Client: The target is small ribosomal subunit protein bS6 from Alphaproteobacteria: MALYEHVFLARQDIAPQQVDELLKTYKNVIESHGGKVERTENWGLRSLAYRIRKNRKAHYVLINIDAPAAAIAEMERQMRINEDILRYITIRVEKHEKEQSAMLSRPDRDDFPGKDEERPRPSRRQYEDVVEGGVE

The starting binder is an antibody Fv: VH: EVQLVESGGGLVQPGGSLRLSCAASGFNFGFYLINWVRQAPGKGLEWVGQILNALFNYTTHYAESVKGRFTISRDDSKNSLYLQMNSLKTEDTAVYYCARDGAFEPFSFKYWGQGTTVTVSS VL: DIVMTQTPLSLSVTPGQPASISCKSSQSLLEDDDSEILNWVLQKPGQSPQRLIYEMSKRASGVPDRFSGSGSGTDFTLKISRVEAEDVGVYYCMQVDESPTFGQGTKLEIK

Computed backbone of the complex, before any changes:
């Protein structure tokens, strides 16, 4: 058993309900392998630093996990074959953060002003992909 | 509290090498993109390069002026960012800053270190 | 690389008066999925740079509301409605659409 912070990125064109179903799926994987999901945060549709498979944005989801390593490995295996998942990262931690967004930074209104006031825009950068993403 | 502390600056001859470090604390370093930015004496700011995190396979990007000479790396287990500078030129004389982005804001440069000075002269 | 051109390069202002700094990009800074991707950074004398404005018009934490950013396309402006003594320093615009580039800086001084 160890504590993990996990972030996954889901492709931009799926609905928020589909993101919730992804969360439910992976929560079930963790729990069926002897783990516990302590907290989830759905950060919504956010910009990517660089495009991944023609996505300029992604749904960012954080999951705080207390689980055996085998549970993490199985969740990640399923994520690798799921076409709705663009990327993920899992970091072993000594404690989970209690506040929203504290895992990435101390919360700051400037970091989340768009969450309440998002403005959809057409994309113009579809020809730039993440350089060397997924290729060794 | 977010802190970024650069070190490793000094005097070096043209053609020499130097390695800078940036020690990070107060945040989960492994999730963030980190930049190097420099400022020559009496001049403006110049972005040097960036290293991404594991979500983006630790990809690096560099300004044209330093490509092939500078290498950015990170060690997430040590909360550390590095800049290896080779084939140094007098034009590389500057204060070097590490700068961390805000969450979800690539190239936002939300937090800056105090800088470390590199002087390239004979 | 996208070239950012600031005008003026130096500005001397009486306290309480407004100031305006222009920043022009060599190409349009449209981001298909976000706001205009232009930031403003302030470097006070003897200090490290600090974020002032991000996403063209959003003030960083602790920045007074007398600072405002605006613009679109290739033309961007930072305005200070009433300059105060603490505002002295060098103001840089920077684009973050591609590899970041900074303007030359505008030095603000108090008369």
């Amino acid at each position: 058993m160890a504590l993990y912070e996990h972030v996954f990125l889901a492709r931009q064109d799926i609905a928020p309900q589909q993101v919730d179903e992804l969360l439910k799926t992976y929560k079930n994987v963790i729990e069926s392998h002897g783990g516990k999901v302590e907290r989830t945060e759905n950060w919504g549709l956010r910009s990517l630093a660089y495009r991944i498979r023609k996505n300029r944005k992604a749904h960012y989801v954080l999951i705080n996990i207390d689980a055996p390593a085998a549970a993490i490995a199985e969740m990640e295996r399923q994520m690798r074959i799921n076409e709705d998942i663009l990327r993920y990262i899992t970091i072993r931690v000594e404690k989970h953060e209690k506040e929203q967004s504290a895992m990435l930074s101390r919360p700051d209104r400037d970091d989340f002003p768009g969450k309440d006031e998002e403005r959809p825009r057409p994309s113009r950068r579809q020809y730039e992909d993440v350089v060397e993403g997924g290729v060794e | 509290e977010v802190q970024l502390v650069e070190s490793g600056g000094g005097l070096v001859q043209p053609g020499g090498s130097l390695r800078l470090s940036c020690a990070a604390s107060g945040f989960n370093f492994g999730f963030y993109l980190i930049n190097w930015v420099r400022q020559a004496p009496g001049k403006g700011l110049e972005w040097v390069g960036q290293i991404l995190n594991a979500l983006f396979n630790y990809t690096t990007h560099y300004a044209e002026s330093v490509k092939g000479r500078f290498t950015i790396s990170r060690d997430d287990s040590k909360n550390s960012l590095y800049l290896q500078m080779n084939s140094l030129k007098t034009e590389d004389t500057a204060v070097y800053y590490c700068a961390r982005d805000g969450a979800f804001e690539p190239f936002s440069f939300k937090y800056w270190g105090q800088g470390t000075t590199v002087t390239v002269s004979s | 690389d996208i070239v950012m051109t600031q005008t003026p390069l130096s500005l001397s202002v009486t306290p309480g008066q407004p100031a305006s700094i222009s920043c022009k990009s060599s190409q349009s800074l449209l981001e298909d999925d976000d706001s205009e991707i232009l930031n403003w950074v302030l470097q006070k004398p003897g200090q490290s740079p600090q974020r002032l404005i991000y996403e063209m018009s959003k003030r960083a934490s602790g920045v007074p509301d007398r600072f405002s950013g605006s613009g679109s396309g290739t033309d961007f402006t930072l305005k200070i409605s009433r300059v105060e003594a603490e505002d002295v320093g060098v103001y840089y615009c920077m684009q973050v659409d591609e590899s970041p580039t900074f303007g030359q800086g505008t030095k603000l001084e108090i008369k």

Where is the site?

Consultant: It spans several target strands, nearby loops and the highly charged C-terminal region. Every structure and outcome here is a model's prediction, not an experimental finding. Numbering is sequential along each chain, with no antibody scheme.

Client: The first round is light-chain p.Asp34Gln. Tell me if it compromises binding.

Consultant: The starting design has no reliable placement on the target, so its contacts are unknown. Predicted binding is unchanged, and the placement stays uncertain. The start remains the working design, our basis for comparison.

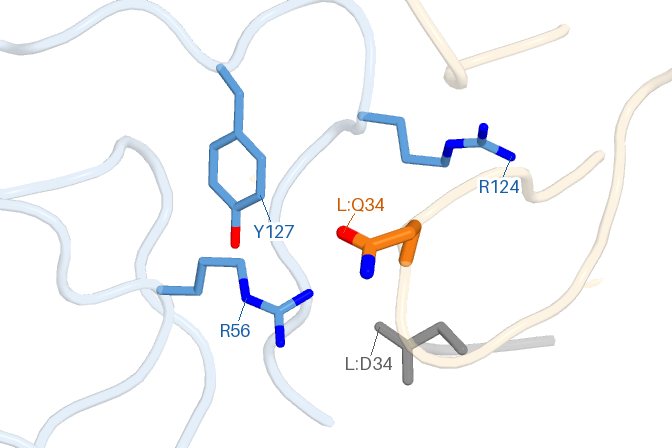
Light-chain p.Asp34Gln is shown with the old binder overlaid on the new pose, the old side chain gray, the new one orange, and target Arg56, Arg124 and Tyr127 blue. Throughout, dashed lines are the polar contacts of just the one model drawn; the description keeps to bonds found in a majority of the models.

Client: Categorise light-chain p.Lys58Gly, in CDR-L2: affinity-enhancing, affinity-reducing or affinity-neutral.

Consultant: The lysine has no established partner. The change is predicted to be affinity-neutral and is dropped. Glycine makes no lasting target contact.

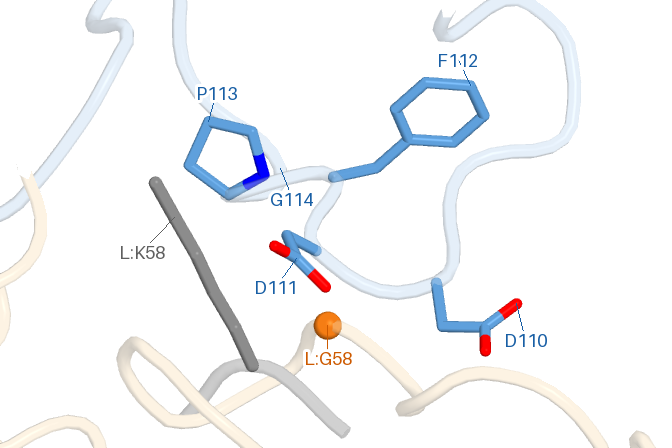
Light-chain p.Lys58Gly is shown with target Asp110 through Gly114.

Client: Any binding benefit from light-chain p.Ser35Gln, in CDR-L1?

Consultant: The serine's contacts are unknown. No benefit or harm is predicted, so serine stays. The longer side chain leaves the placement unresolved.

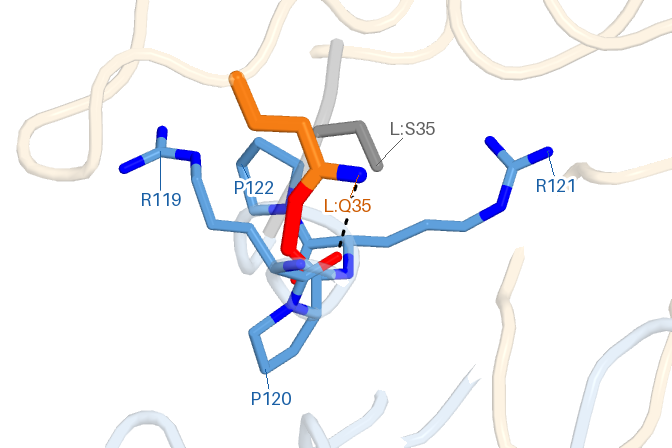
Light-chain p.Ser35Gln is shown with target Arg119 through Pro122.

Client: Does light-chain p.Glu31Gly, in the same loop, lose or gain affinity?

Consultant: The glutamate cannot be placed reliably. Neither gain nor loss is predicted, and removing its charge does not settle the pose. The change is left out.

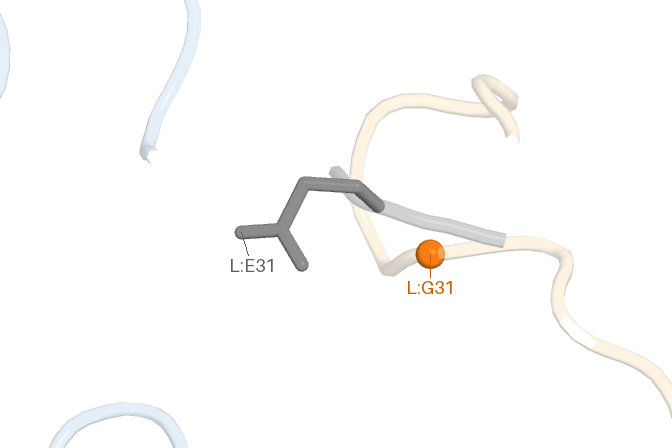
Light-chain p.Glu31Gly is shown with the old binder overlaid on the new pose and no target residue near enough to draw.

Client: Would light-chain p.Asp32Asn with p.Ser61Asn make a stronger or weaker binder?

Consultant: Neither original residue has dependable contacts. Predicted binding is comparable, so neither change is kept. In CDR-L1, Asn32 hydrogen-bonds to target Ser123, while Asn61 in CDR-L2 grazes target Arg106 and Asp110. A new hydrogen bond need not bring a gain.

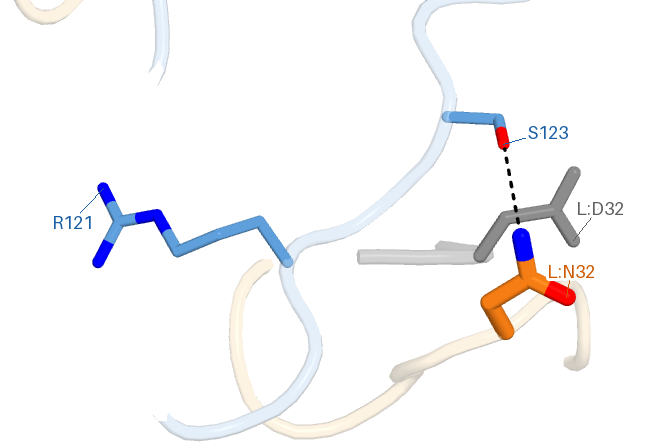
Light-chain p.Asp32Asn is shown in an overlay with target Arg121 and Ser123.

Client: Tell me if heavy-chain p.Phe31Ile, in CDR-H1, compromises binding.

Consultant: The ring's partners are unclear at this stage. Modelled binding is about the same, and isoleucine gives no clearer pose. Phenylalanine stays.

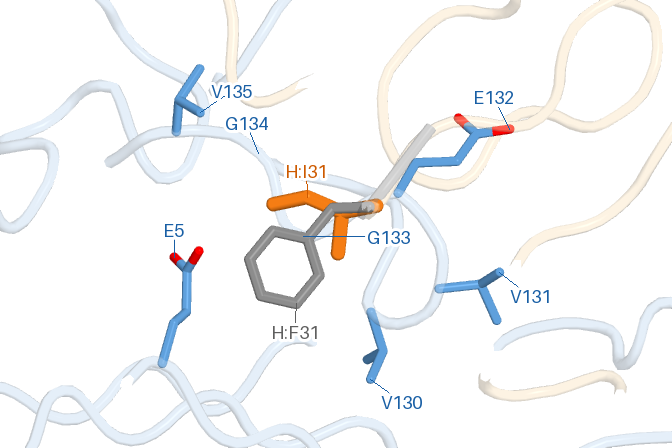
Heavy-chain p.Phe31Ile is shown with target Glu5 and Val130 through Val135.

Client: How would you categorise light-chain p.Ala60Ser, in CDR-L2?

Consultant: No contacts can be assigned to the alanine. The prediction is affinity-neutral, and serine only brushes target Asp108. The working design stands.

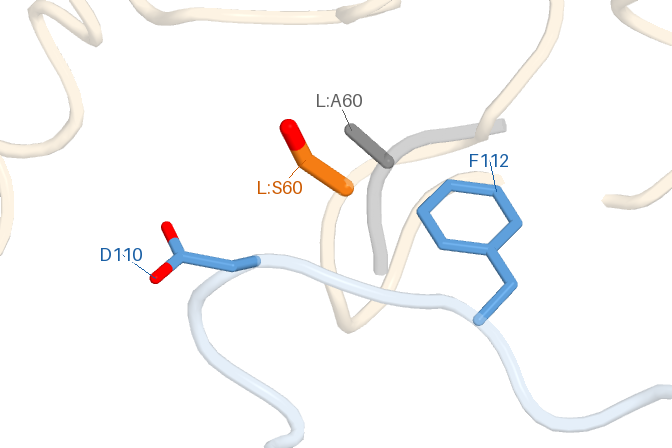
Light-chain p.Ala60Ser is shown with target Asp110 and Phe112.

Client: Any benefit from heavy-chain p.Glu105Ile, in CDR-H3?

Consultant: The glutamate's contacts are likewise unknown. Yes, there is a predicted benefit, and the change enters the working design. Ile105 rests against target Asp111. Replacing a negative charge near target Asp110 and Asp111 plausibly removes repulsion while adding packing surface.

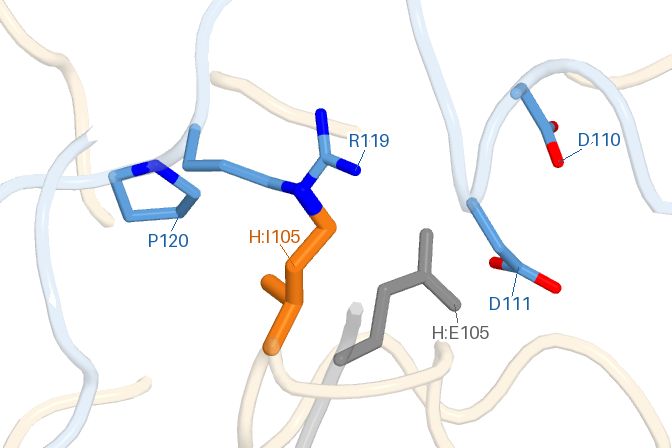
Heavy-chain p.Glu105Ile is shown with target Asp110, Asp111, Arg119 and Pro120.

Client: Does light-chain p.Glu31Pro lose or gain affinity against that working design?

Consultant: The glutamate now just grazes target Arg124. Neither gain nor loss is predicted, so it stays. The pose shifts, and proline skims target Arg119. With glycine also neutral here, this side chain seems to contribute little.

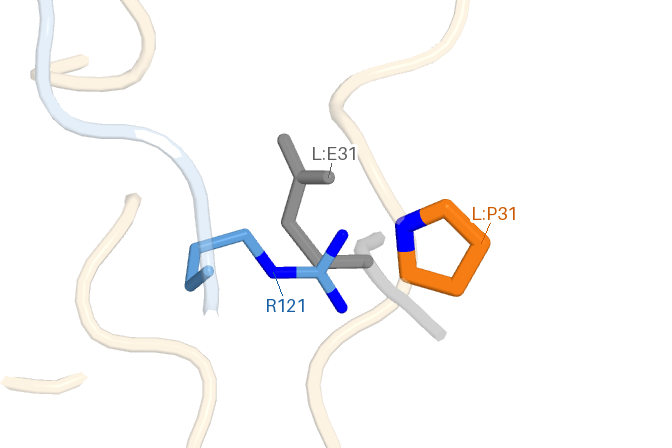
Light-chain p.Glu31Pro is shown in an overlay with target Arg121.

Client: Would heavy-chain p.Asn28Arg with p.Asp101Arg give a stronger or weaker binder?

Consultant: Asn28 in CDR-H1 hydrogen-bonds to target Glu5, while Asp101 in CDR-H3 has no persistent target partner. The pair is predicted to bind more weakly and is discarded.

Arg28 forms a salt bridge with target Glu5 and lies against Val93, while Arg101 finds no regular partner. As the pose shifts, heavy-chain Phe31, Phe104 and Ile105 gain contacts with target Met103, Tyr60 and Arg46, respectively. However, heavy-chain His61 leaves target Tyr127, and heavy-chain Lys110 loses its salt bridge to target Asp110. Those losses may outweigh the gains, but neither change can be blamed alone.

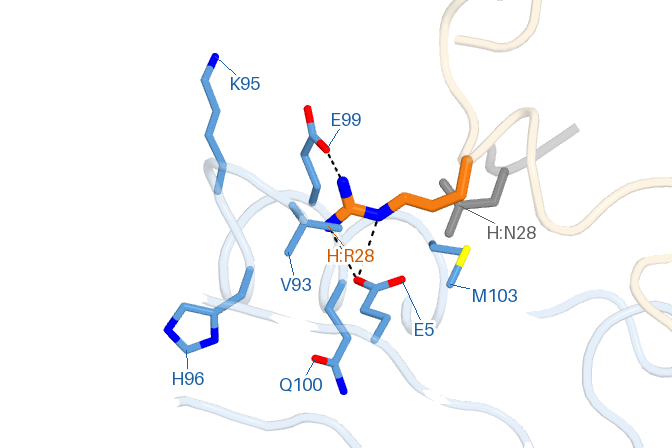
Heavy-chain p.Asn28Arg is shown with target residues including Glu5, Val93 and Met103.

Client: Tell me if heavy-chain p.Ile105Asp with light-chain p.Asp33Lys compromises binding.

Consultant: The isoleucine sits against target Asp111, and the CDR-L1 aspartate against target Arg121. Yes, predicted binding is compromised, so both originals stay.

Heavy-chain Asp105 forms a salt bridge with target Arg121, and light-chain Lys33 makes a backbone hydrogen bond to target Arg119. Heavy-chain Phe107 and light-chain Val96 pick up target Arg124, but heavy-chain Phe104 loses target Val7. An acid near target Asp111 may be unfavorable, which also fits the earlier glutamate, though this round does not isolate that effect.

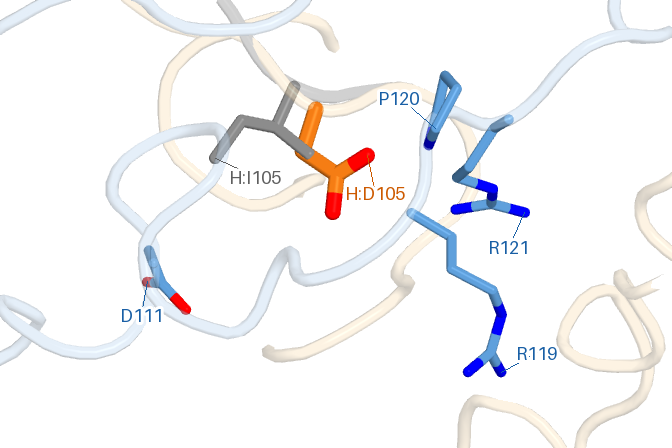
Heavy-chain p.Ile105Asp is shown with target Asp111 and Arg119 through Arg121.

Client: Categorise heavy-chain p.Ala103Met together with light-chain p.Glu55Asn.

Consultant: The CDR-H3 alanine touches target Phe112, while the CDR-L2 glutamate has no stable target contact. The pair is computed as affinity-neutral and is not kept.

Met103 meets target Trp43 in a shifted pose, and Asn55 remains unengaged. Heavy-chain Asn57 gains a hydrogen bond to the backbone of target Val131, while heavy-chain Phe104 loses target Val7. The exchanges may simply cancel.

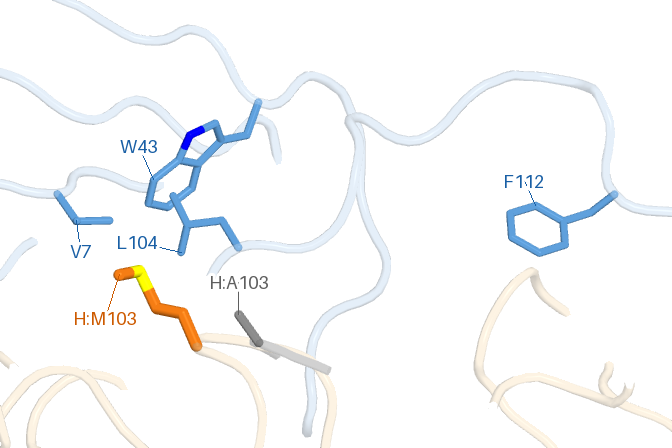
Heavy-chain p.Ala103Met is shown with target Val7, Trp43, Leu104 and Phe112.

Client: Any binding benefit from light-chain p.Glu98Asp, in CDR-L3?

Consultant: The glutamate makes a backbone hydrogen bond to target Tyr127. No benefit or harm is predicted, so it stays. The shorter aspartate forms a salt bridge with target Arg125, and heavy-chain Phe31 and Phe104 reach target Met103. The contacts do not explain why this brings no gain.

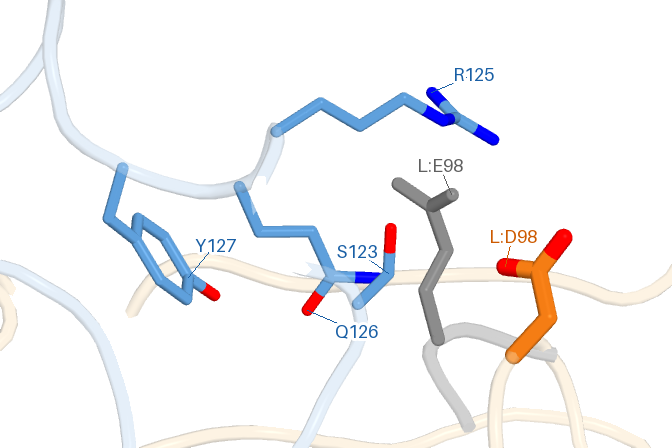
Light-chain p.Glu98Asp is shown with target Ser123, Arg125, Gln126 and Tyr127.

Client: Does heavy-chain p.Phe56Tyr, in CDR-H2, lose or gain affinity?

Consultant: The phenylalanine lies against target Tyr50 and Ile52. The predicted gain is large, and tyrosine joins the working design. It keeps those contacts, adds packing with target Ala49 and Tyr127, and hydrogen-bonds to the Ala49 backbone. The ring probably preserves the hydrophobic fit while the added hydroxyl anchors it to the target's main chain.

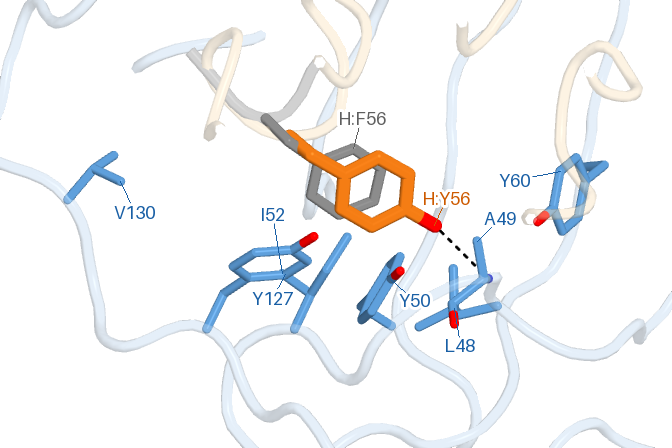
Heavy-chain p.Phe56Tyr is shown with target residues including Ala49, Tyr50, Ile52 and Tyr127.

Client: With heavy-chain p.Leu55Phe and p.Gly102Ala, would you call the binder stronger or weaker?

Consultant: Leu55 in CDR-H2 contacts target Leu9, Arg87, Tyr88 and Ile89, with a backbone hydrogen bond to Arg87. Gly102 in CDR-H3 hardly reaches target Asp111. The prediction is stronger, and both changes are carried forward.

Phe55 keeps the leucine's contacts and extends to target Val7, while Ala102 packs against target Asp111. The pose shifts: heavy-chain Tyr32 hydrogen-bonds to target Asp108, and heavy-chain Thr59 meets target Val130. Target Asp111 gains a salt bridge with light-chain Arg51, but loses its bridge with heavy-chain Arg100 and its backbone hydrogen bond with heavy-chain Ala103. The larger ring may cover the hydrophobic strands better, and the methyl may steady the loop, but their contributions cannot be separated.

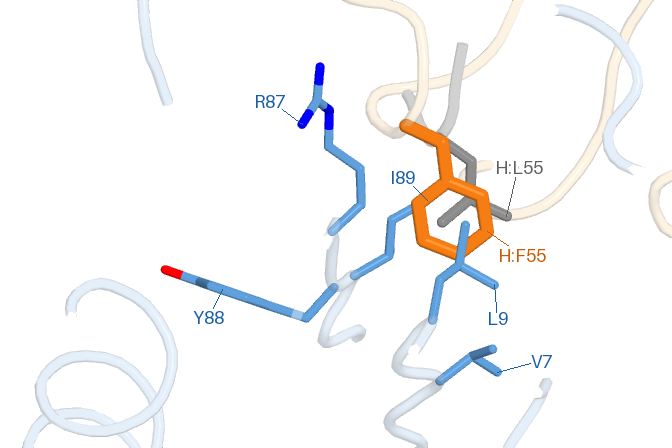
Heavy-chain p.Leu55Phe is shown with target Val7, Leu9, Arg87, Tyr88 and Ile89.

Client: Which design is best overall?

Consultant: The one carrying heavy-chain p.Leu55Phe, p.Phe56Tyr, p.Gly102Ala and p.Glu105Ile. It has a confidently modelled interface and is predicted to bind far better than the start: VH: EVQLVESGGGLVQPGGSLRLSCAASGFNFGFYLINWVRQAPGKGLEWVGQILNAFYNYTTHYAESVKGRFTISRDDSKNSLYLQMNSLKTEDTAVYYCARDAAFIPFSFKYWGQGTTVTVSS VL: DIVMTQTPLSLSVTPGQPASISCKSSQSLLEDDDSEILNWVLQKPGQSPQRLIYEMSKRASGVPDRFSGSGSGTDFTLKISRVEAEDVGVYYCMQVDESPTFGQGTKLEIK

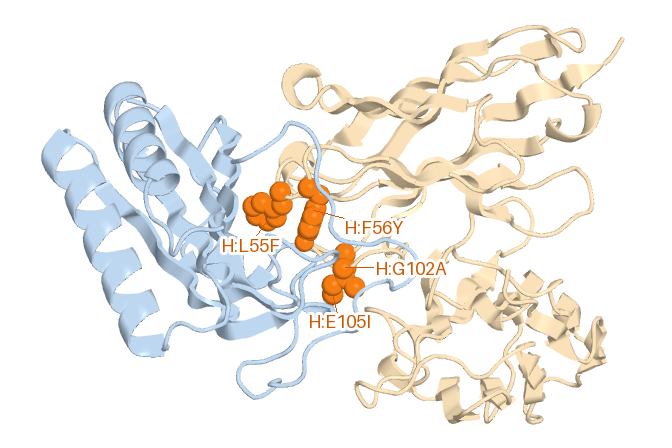
The whole final complex is shown with the target pale blue, the binder pale orange and the side chains that differ from the start as orange spheres.

Client: What does this target want from a binder?

Consultant: The predictions favor an interface led by the heavy chain. The clearest preference is heavy-chain Tyr56, an aromatic ring with a hydroxyl, at the target loop around Ala49 and Tyr50. They also favor nonpolar heavy-chain Ile105 beside target Asp111 and, as a pair, aromatic Phe55 on the strands with small Ala102.

Other support appears in the final model without being separately established. Heavy-chain Phe31 and Phe104 cover hydrophobic strand residues, and heavy-chain Asn28 hydrogen-bonds to target Glu5. Heavy-chain Arg100 and Lys110, with light-chain Arg51, supply positive charge to the target's patch of Asp108, Asp110 and Asp111.

The predictions argue against an acid at heavy-chain position 105, and against arginines at heavy-chain positions 28 and 101 together. The light-chain changes tried offer no predicted gain, and a new salt bridge alone is poor grounds for keeping a change.